Substitutions in an antibody Fv against serine O-acetyltransferase

Target, serine O-acetyltransferase from the Terrabacteria group: MSGKASIGEQCTIMHQVTIGVDELKNNKAPVIGNNVFIGAGAKIIGNITVGNNVVIGAGAIVTKSVPNGKTVVGINRIIEQSNG

Starting Fv, numbered sequentially along each chain: VH: EVQLVESGGGLVQPGGSLRLSCEASEITLDDYENNWVRQAPGKGLEWVSIITTADITVYADSVKGRFTISRDNSKNTMYLQMNSLRAEDTAVYYCAREDEYEPIEFWGQGTLVTVSS VL: QSVLTQPPSVSAAPGQKVTISCSGSSSNIGILSVSWYQQLPGTAPKLLIYDSNKRPSGIPDRFSGSKSGTSATLGITGLQTGDEADYYCGTNDEGFYGPVFGGGTKLTVL

Modelled complex:
């Protein structure tokens, strides 16, 4: 099913961002939480959930779900955190 | 056991075209992020392209505009269409699958492409 | 120039240990996990280490990985003649989409 993304409150979405479905799979659209920053040119595609307080780097390609509070760069790469 | 088997390599003149195939067994390719990685003779590894589970394709700058990655789910096969081939494209080409743990975990045996000038 | 720098070669006798370094930057190893690959002569690469310090099933514990700052290290103890191979580090970089690899290190077991 093609659909429209759900986007929470307090999000910042820069220019040339794509948020949508994988048309070949006819999946549900992404669900994006609150207080998410989406950098310019990022693509968020598929039946995935982006948690609250996430940072999506410029140009990032996000096709896997992102836990709360994480930063994603490149193709689905979560920046490593040193807290234990 | 998971197997990835590449084919379609060979000798081609500069400016020519080849299509590489990567057939998977024991897994469904569409469930994974799948890559092409190449290795020129006597050289290191170079990432070429990826097709994601959401069908987004991305290419290394060195091949963008000339190479096209695709997947045929009915045949459980990934392809790399290589056009406008150059001498520097000479390499063994591996298909390679990312697992949930990232990075690339499974590699095929490779297929040699020789672009002679 | 390679984004990740490895020594071109290392050597040690059977039974000894060796370390192979991988030097990167704050845009890659400093913030992203490191993998290591073994490539035996005439074969495809094989994953040895993922997530900087974890071994896939089937990889013996004499292979180990670590990272500190912007550098990563592969350790190999109890060297065997069958360990003679090329070893590559890999990671991702904020400036590139796909994985980036070191130039490789040839291990010779004397």
């Amino acid at each position: 099913m093609s659909g429209k993304a759900s986007i929470g409150e307090q999000c910042t979405i820069m220019h040339q961002v794509t948020i949508g479905v994988d048309e070949l799979k006819n999946n549900k659209a992404p669900v994006i939480g609150n207080n998410v920053f989406i950098g310019a040119g990022a693509k968020i595609i598929g039946n995935i959930t982006v948690g609250n307080n996430v940072v999506i780097g410029a140009g990032a390609i996000v096709t896997k779900s992102v836990p709360n509070g994480k930063t994603v760069v490149g193709i689905n790469r979560i920046i490593e955190q040193s807290n234990g | 056991e998971v197997q990835l088997v590449e084919s379609g390599g060979g000798l081609v003149q500069p400016g020519g075209s080849l299509r590489l195939s990567c057939e998977a067994s024991e897994i469904t390719l569409d469930d994974y992020e799948n890559n092409w990685v190449r290795q020129a003779p006597g050289k290191g590894l170079e990432w070429v392209s990826i097709i994601t589970t959401a069908d987004i394709t991305v290419y290394a700058d060195s091949v963008k505009g000339r190479f096209t990655i695709s997947r045929d789910n009915s045949k459980n096969t990934m392809y790399l269409q290589m056009n406008s081939l150059r001498a520097e494209d000479t390499a063994v080409y591996y298909c390679a699958r990312e697992d949930e743990y990232e990075p690339i975990e499974f590699w095929g045996q490779g297929t040699l492409v020789t672009v002679s000038s | 120039q390679s984004v990740l720098t490895q020594p071109p070669s290392v050597s040690a006798a059977p039974g000894q240990k060796v370390t192979i370094s991988c030097s990167g930057s704050s845009s890659n190893i400093g913030i992203l996990s490191v993998s290591w690959y073994q490539q035996l002569p005439g074969t495809a690469p094989k994953l040895l280490i993922y997530d900087s310090n974890k071994r896939p099933s089937g990889i013996p514990d004499r292979f180990s990985g670590s990272k500190s700052g912007t550098s990563a290290t592969l350790g190999i103890t109890g060297l065997q003649t069958g360990d003679e191979a090329d070893y590559y580090c890999g990671t991702n970089d904020e400036g590139f989409y796909g994985p980036v690899f070191g130039g490789g290190t040839k291990l010779t077991v004397l």

All structures and outcomes here are computed predictions, untested by experiment.

Step 1. Heavy-chain Asp55→Asn (CDR-H2) is combined with light-chain Ile31→Val (CDR-L1) and Tyr97→Ser (CDR-L3). Asp55 lies against target Leu24 and the like-charged Asp22. Ile31 touches target Ile79 and pairs backbones with Glu80, while Tyr97 covers target Gly59, Ile61, Gly74 and Ile75 and hydrogen-bonds to the Gly59 backbone. The variant is predicted to bind worse than the start, which remains the running best. No reliable pose emerges. Losing the broad tyrosine ring may outweigh any relief of charge repulsion, though the substitutions cannot be judged separately.

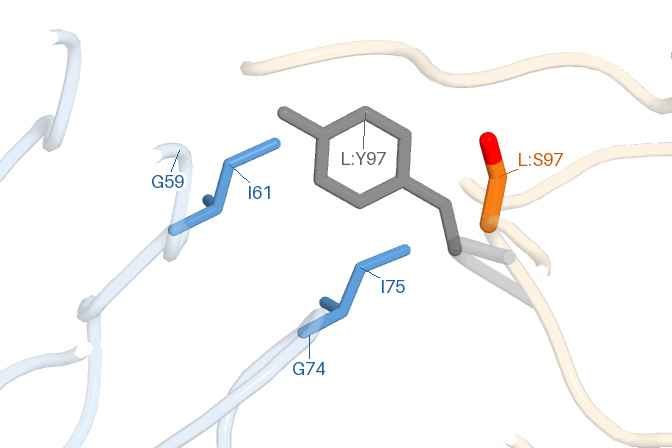
Light-chain Tyr97→Ser beside target Gly59, Ile61, Gly74 and Ile75, with the old side chain gray, the new one orange and target residues blue. In every panel, a dashed line is a polar contact in that particular model; the discussion ignores those that don't recur across predictions.

Step 2. Light-chain Leu32→Arg replaces a CDR-L1 side chain that rests on target Ile79. The design underperforms badly in silico, and its placement becomes uncertain. Arginine probably suits neither this nonpolar contact nor the positive charge of nearby target Arg77.

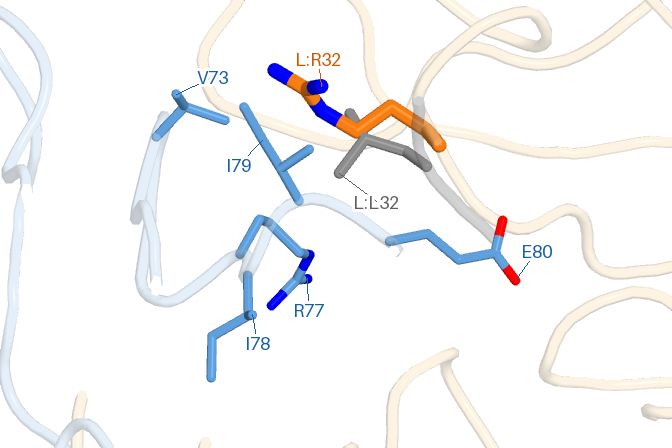
Light-chain Leu32→Arg, overlaid on the earlier pose, near target Arg77, Ile79 and Glu80.

Step 3. Heavy-chain Ile50→Pro and Ile56→Thr both fall in CDR-H2, where Ile50 meets target Ile75 and Ile56 meets target Ile45 and Ile61. The pair is predicted to impair binding severely, with no dependable docking. Proline may distort the backbone, and threonine offers less nonpolar surface to the target's isoleucines; either could be responsible.

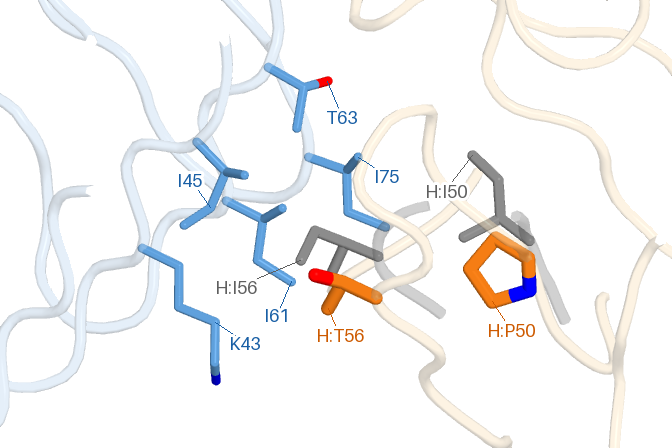
Heavy-chain Ile50→Pro and Ile56→Thr, overlaid on the earlier pose, near target Ile45, Ile61 and Ile75.

Step 4. Heavy-chain Asp55→Trp and Val58→Trp alter CDR-H2 where it touches target Asp22 and Leu24 (through Asp55) and Ile75 (through Val58). Predicted binding is far worse, and the complex is poorly defined. One or both indole rings may be too large for spaces that held short side chains.

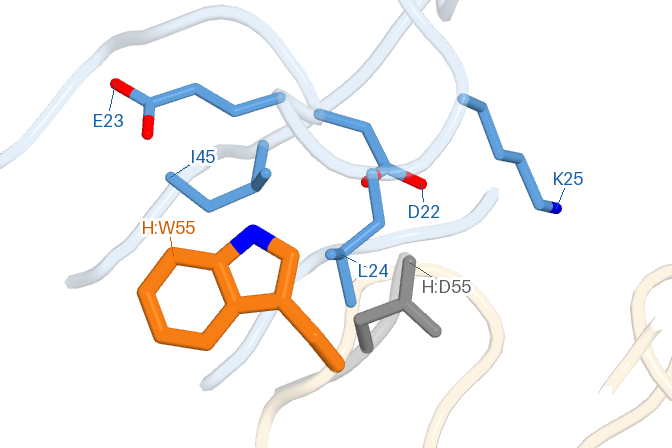
Heavy-chain Asp55→Trp near target Asp22, Leu24 and Lys25.

Step 5. Heavy-chain Ile56→Phe and Val58→Met exchange the CDR-H2 residues lying on target Ile45 and Ile61, and on target Ile75, respectively. This variant underperforms the running best by a wide margin in silico and finds no convincing pose. Both replacements are hydrophobic, which suggests that this patch selects for size and shape as well.

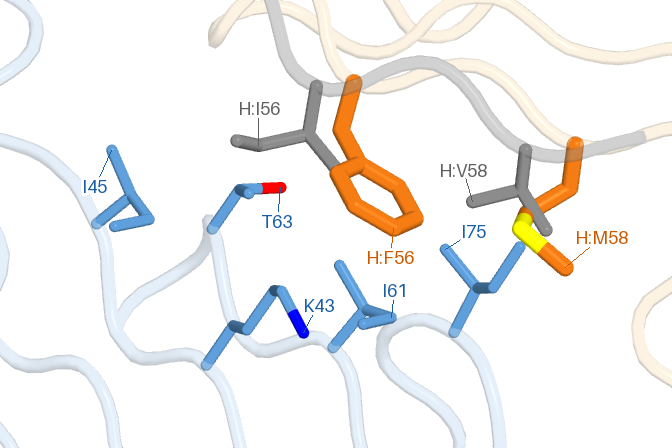
Heavy-chain Ile56→Phe and Val58→Met near target Ile45, Ile61 and Ile75.

Step 6. Heavy-chain Thr53→Tyr changes a CDR-H2 residue whose backbone hydrogen-bonds to target Lys25. On its own, it is predicted to impair binding greatly, leaving the arrangement of the partners unresolved. Tyrosine has the same backbone groups, so its bulk is the likelier problem, perhaps crowding the loop away from the target.

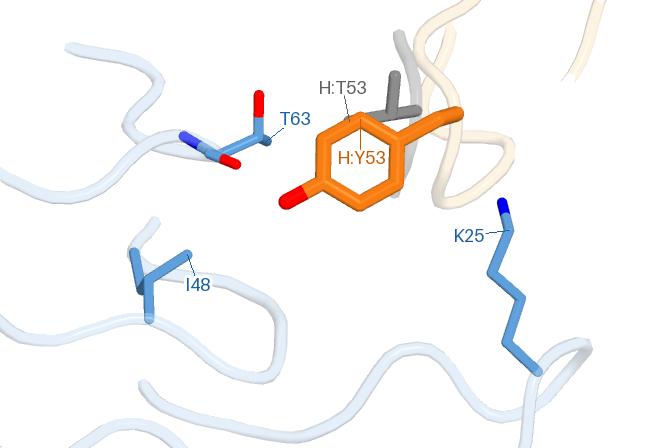
Heavy-chain Thr53→Tyr, overlaid on the earlier pose, near target Lys25, Ile48 and Thr63.

Step 7. Heavy-chain Glu33→Leu (CDR-H1) accompanies heavy-chain Glu102→Asp (CDR-H3). Glu33 leans on target Lys64 without forming a salt bridge, and Glu102 has no lasting target contact. The design outperforms the start in silico and becomes the running best. Leu33 keeps the Lys64 contact, and Asp102 makes no persistent one. Elsewhere, heavy-chain Thr53 gains a hydrogen bond to target Thr63, while light-chain Tyr97 stops packing against target Gly59. Leucine may suit the hydrocarbon stem of lysine while avoiding the cost of burying a charge, but its contribution is not isolated.

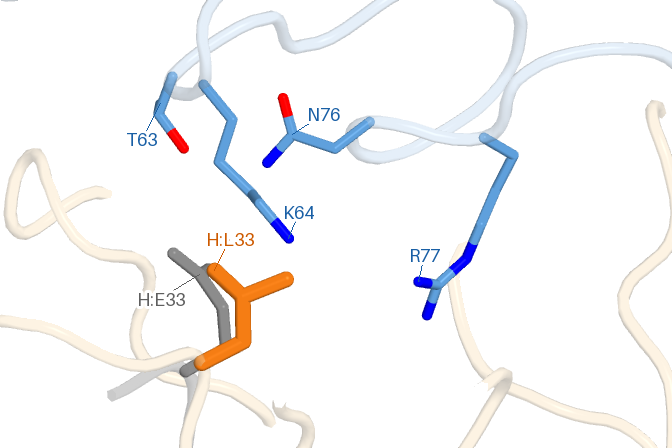
Heavy-chain Glu33→Leu near target Thr63, Lys64, Asn76 and Arg77.

Step 8. Heavy-chain Ala54→Leu and Asp55→Arg (CDR-H2) join heavy-chain Glu98→Val (CDR-H3). Ala54 sits against target Asp22, Ile45 and Thr63, Asp55 lies by target Leu24, and Glu98 forms a salt bridge with target Arg77. The variant is predicted to bind much worse and cannot be placed reliably. Valine cannot keep the salt bridge, and the larger CDR-H2 residues may add crowding.

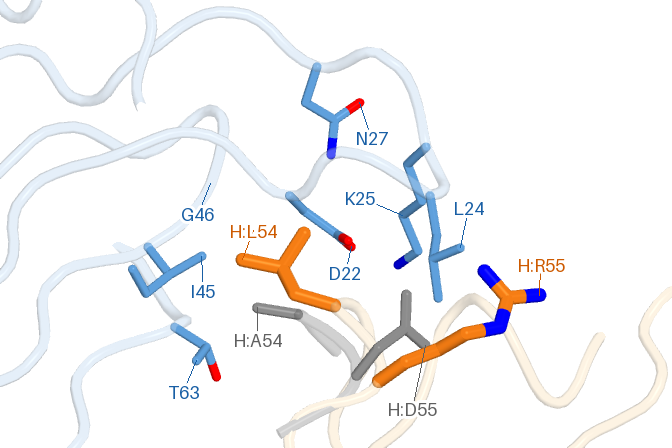
Heavy-chain Ala54→Leu and Asp55→Arg, overlaid on the earlier pose, near target Asp22, Leu24, Ile45 and Thr63.

Step 9. Light-chain Asn92→Phe replaces a CDR-L3 residue that both touches and hydrogen-bonds to target Arg77. Predicted binding is essentially unchanged, and the running best stands. The ring lies against target Gly74, Ile75 and Arg77, so wider packing appears to compensate for the lost hydrogen bond.

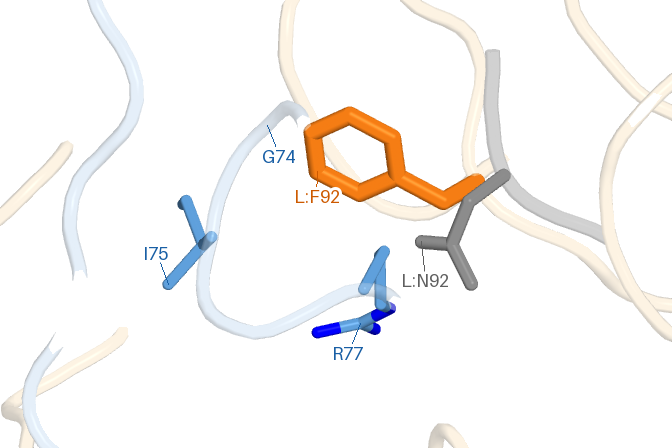
Light-chain Asn92→Phe beside target Gly74, Ile75 and Arg77.

Step 10. Heavy-chain Ile50→Val is combined with light-chain Ile31→Val and Asn92→Gln. The original residues contact target Ile75, Ile79 and Arg77, respectively, and Ile31 also pairs backbones with target Glu80. In silico the combination underperforms heavily, with no trustworthy pose. Each substitution removes or adds just one carbon, but shortened isoleucines may leave gaps, and glutamine may misplace its amide.

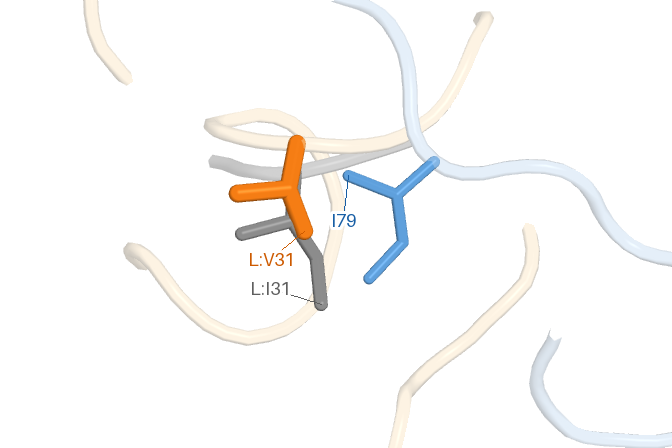
Light-chain Ile31→Val beside target Ile79.

Step 11. Heavy-chain Leu33→Trp and light-chain Leu32→Phe replace the leucines resting on target Lys64 and Ile79, respectively. Together they are predicted to impair binding sharply, and the docking is uncertain. At least one site probably lacks room for a rigid aromatic ring.

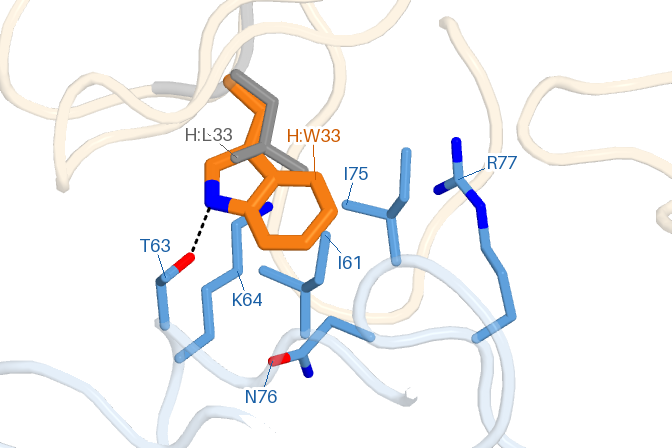
Heavy-chain Leu33→Trp near target Thr63, Lys64, Ile75 and Arg77.

Step 12. Light-chain Ser33→Val (CDR-L1) comes with light-chain Tyr97→Asp. Ser33 only grazes target Glu80, whereas Tyr97 covers target Ile61, Gly74 and Ile75 and hydrogen-bonds to the Gly59 backbone. The design is predicted to bind far worse and has no well-defined pose. A short, charged side chain on this nonpolar patch is the likelier cause, although Tyr97 is not changed alone here or in step 1.

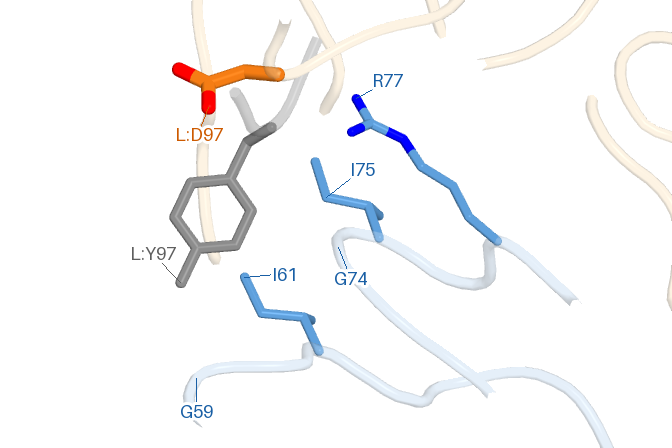
Light-chain Tyr97→Asp near target Gly59, Ile61, Gly74 and Ile75.

Step 13. Light-chain Asn92→Glu puts an acid in place of the amide that hydrogen-bonds to target Arg77. It underperforms the running best in silico. Glu92 nevertheless touches Arg77 and forms a salt bridge with it, so the contacts alone do not explain the loss. With heavy-chain Glu98 also available to that arginine, another carboxylate may not repay the cost of shedding its water.

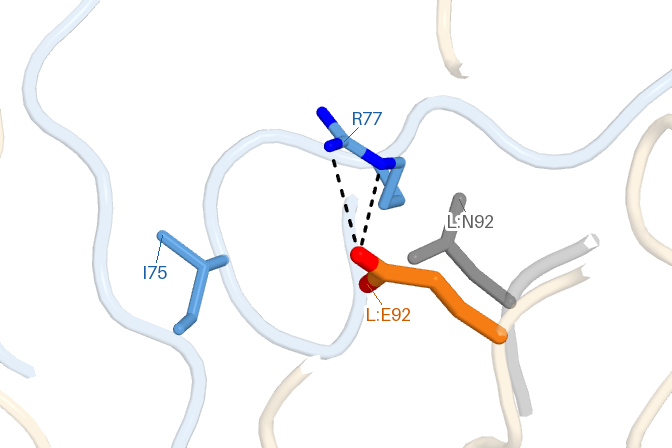
Light-chain Asn92→Glu beside target Ile75 and Arg77.

Step 14. Heavy-chain Asp30→Glu lengthens a CDR-H1 residue that touches target Lys25 and hydrogen-bonds to it through the binder backbone. The variant performs on a par with the running best in silico and is not kept. Glu30 stays against Lys25 and trades the hydrogen bond for a salt bridge, apparently an even exchange.

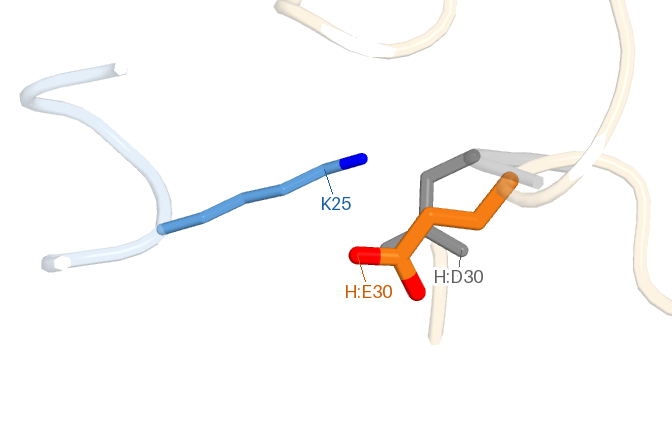
Heavy-chain Asp30→Glu beside target Lys25.

Step 15. Heavy-chain Thr53→Asp changes a residue that now hydrogen-bonds to target Thr63, including its backbone, and through its own backbone to target Lys25. The substitution is predicted to improve binding and enters the running best. Asp53 gives up the bond to the Thr63 backbone, keeps the others, and settles against target Lys64 in a salt bridge. Heavy-chain Thr52 loses its contact with target Thr63, and light-chain Tyr97 packs against target Gly59 again. Unlike the tyrosine of step 6, aspartate seems compact enough to fit, and it complements the lysine's charge.

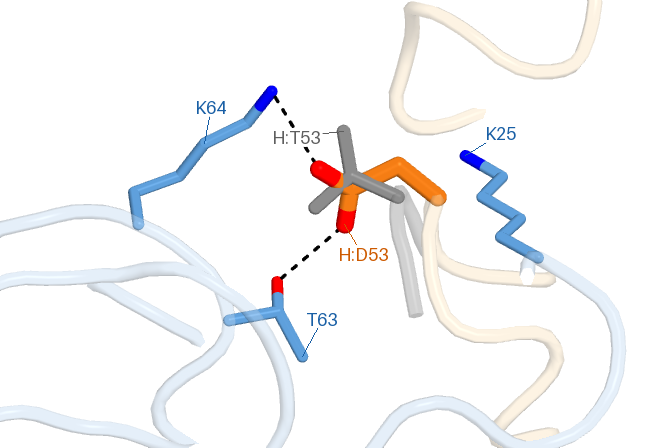
Heavy-chain Thr53→Asp beside target Lys25, Thr63 and Lys64.

Step 16. Heavy-chain Asp30→Glu is tried with light-chain Asn92→Phe and Phe96→Glu (CDR-L3). Asp30 now only brushes target Lys25, Asn92 touches and hydrogen-bonds to target Arg77, and Phe96 just reaches target Gly74. This design outperforms the running best in silico and replaces it. Phe92 rests on Arg77 without the hydrogen bond, while Glu30 and Glu96 remain marginal contacts, so the interface offers no clear explanation. Asp30→Glu and Asn92→Phe were each neutral earlier, which points to Phe96→Glu, their combination or the new Asp53 background.

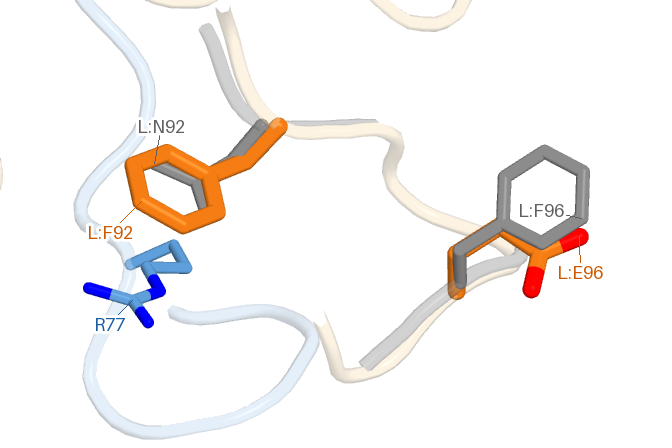
Light-chain Asn92→Phe and Phe96→Glu, with target Arg77.

Step 17. Heavy-chain Asn34→Met (CDR-H1), Asp55→Ser (CDR-H2) and Pro103→Ala (CDR-H3) are made together. Asp55 lies against target Leu24, and the other two have no persistent target contact. The variant is predicted to bind better and becomes the running best. Ser55 only skims Leu24, while Met34 and Ala103 form no stable contacts with the target. Removing a charge near target Asp22 may help, as may changes in how the loops sit, but no single substitution can be credited.

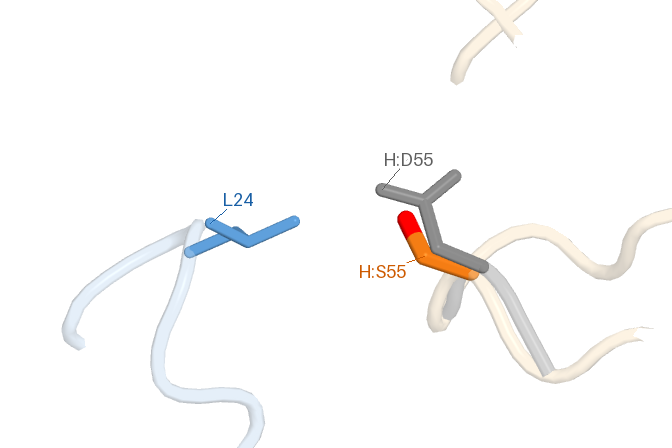
Heavy-chain Asp55→Ser beside target Leu24.

The step 17 design is the best overall and is predicted to bind far better than the start, with a confidently modelled interface. It carries heavy-chain Asp30→Glu, Glu33→Leu, Asn34→Met, Thr53→Asp, Asp55→Ser, Glu102→Asp and Pro103→Ala, and light-chain Asn92→Phe and Phe96→Glu.

Final sequence: VH: EVQLVESGGGLVQPGGSLRLSCEASEITLEDYLMNWVRQAPGKGLEWVSIITDASITVYADSVKGRFTISRDNSKNTMYLQMNSLRAEDTAVYYCAREDEYDAIEFWGQGTLVTVSS VL: QSVLTQPPSVSAAPGQKVTISCSGSSSNIGILSVSWYQQLPGTAPKLLIYDSNKRPSGIPDRFSGSKSGTSATLGITGLQTGDEADYYCGTFDEGEYGPVFGGGTKLTVL

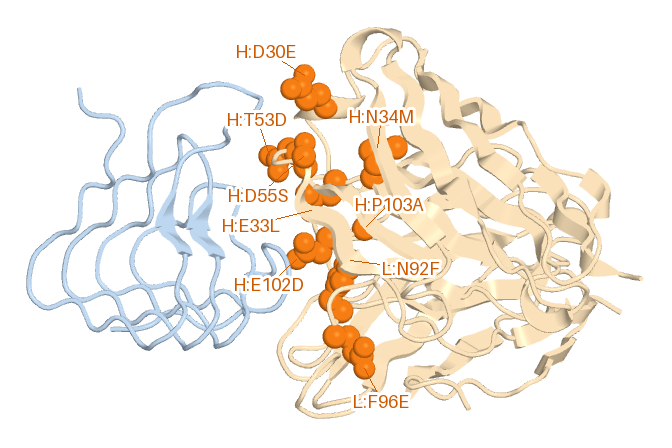
The whole final complex, with the target pale blue, the binder pale orange and side chains that differ from the start as orange spheres.

The predictions favor closely fitted nonpolar side chains over the target's isoleucines. Heavy-chain Ile50 meets target Ile75, heavy-chain Ala54 meets Ile45, heavy-chain Ile56 meets Ile61, and light-chain Ile31 and Leu32 meet Ile79. Light-chain Tyr97 supplies a broad ring over target Ile61, Gly74 and Ile75 and a hydrogen bond to the Gly59 backbone.

Around this core, they favor well-placed acids facing the target's basic residues. Heavy-chain Asp53 pairs with target Lys64 while hydrogen-bonding to Thr63 and Lys25. Heavy-chain Glu98 and, in the final model, Asp102 pair with target Arg77. The target's Glu80 takes a salt bridge from light-chain framework Lys67 and a backbone bond from light-chain Ile31. Light-chain position 92 accepts neutral asparagine or phenylalanine, and heavy-chain position 55 accommodates a small serine.

The predictions disfavor tyrosine at heavy-chain 53, arginine at light-chain 32 and glutamate at light-chain 92, despite the salt bridge that glutamate makes. Less certainly, because the evidence comes from combined substitutions, they argue against adding bulk to CDR-H2, trimming the contacting isoleucines or replacing light-chain Tyr97 with a small polar residue.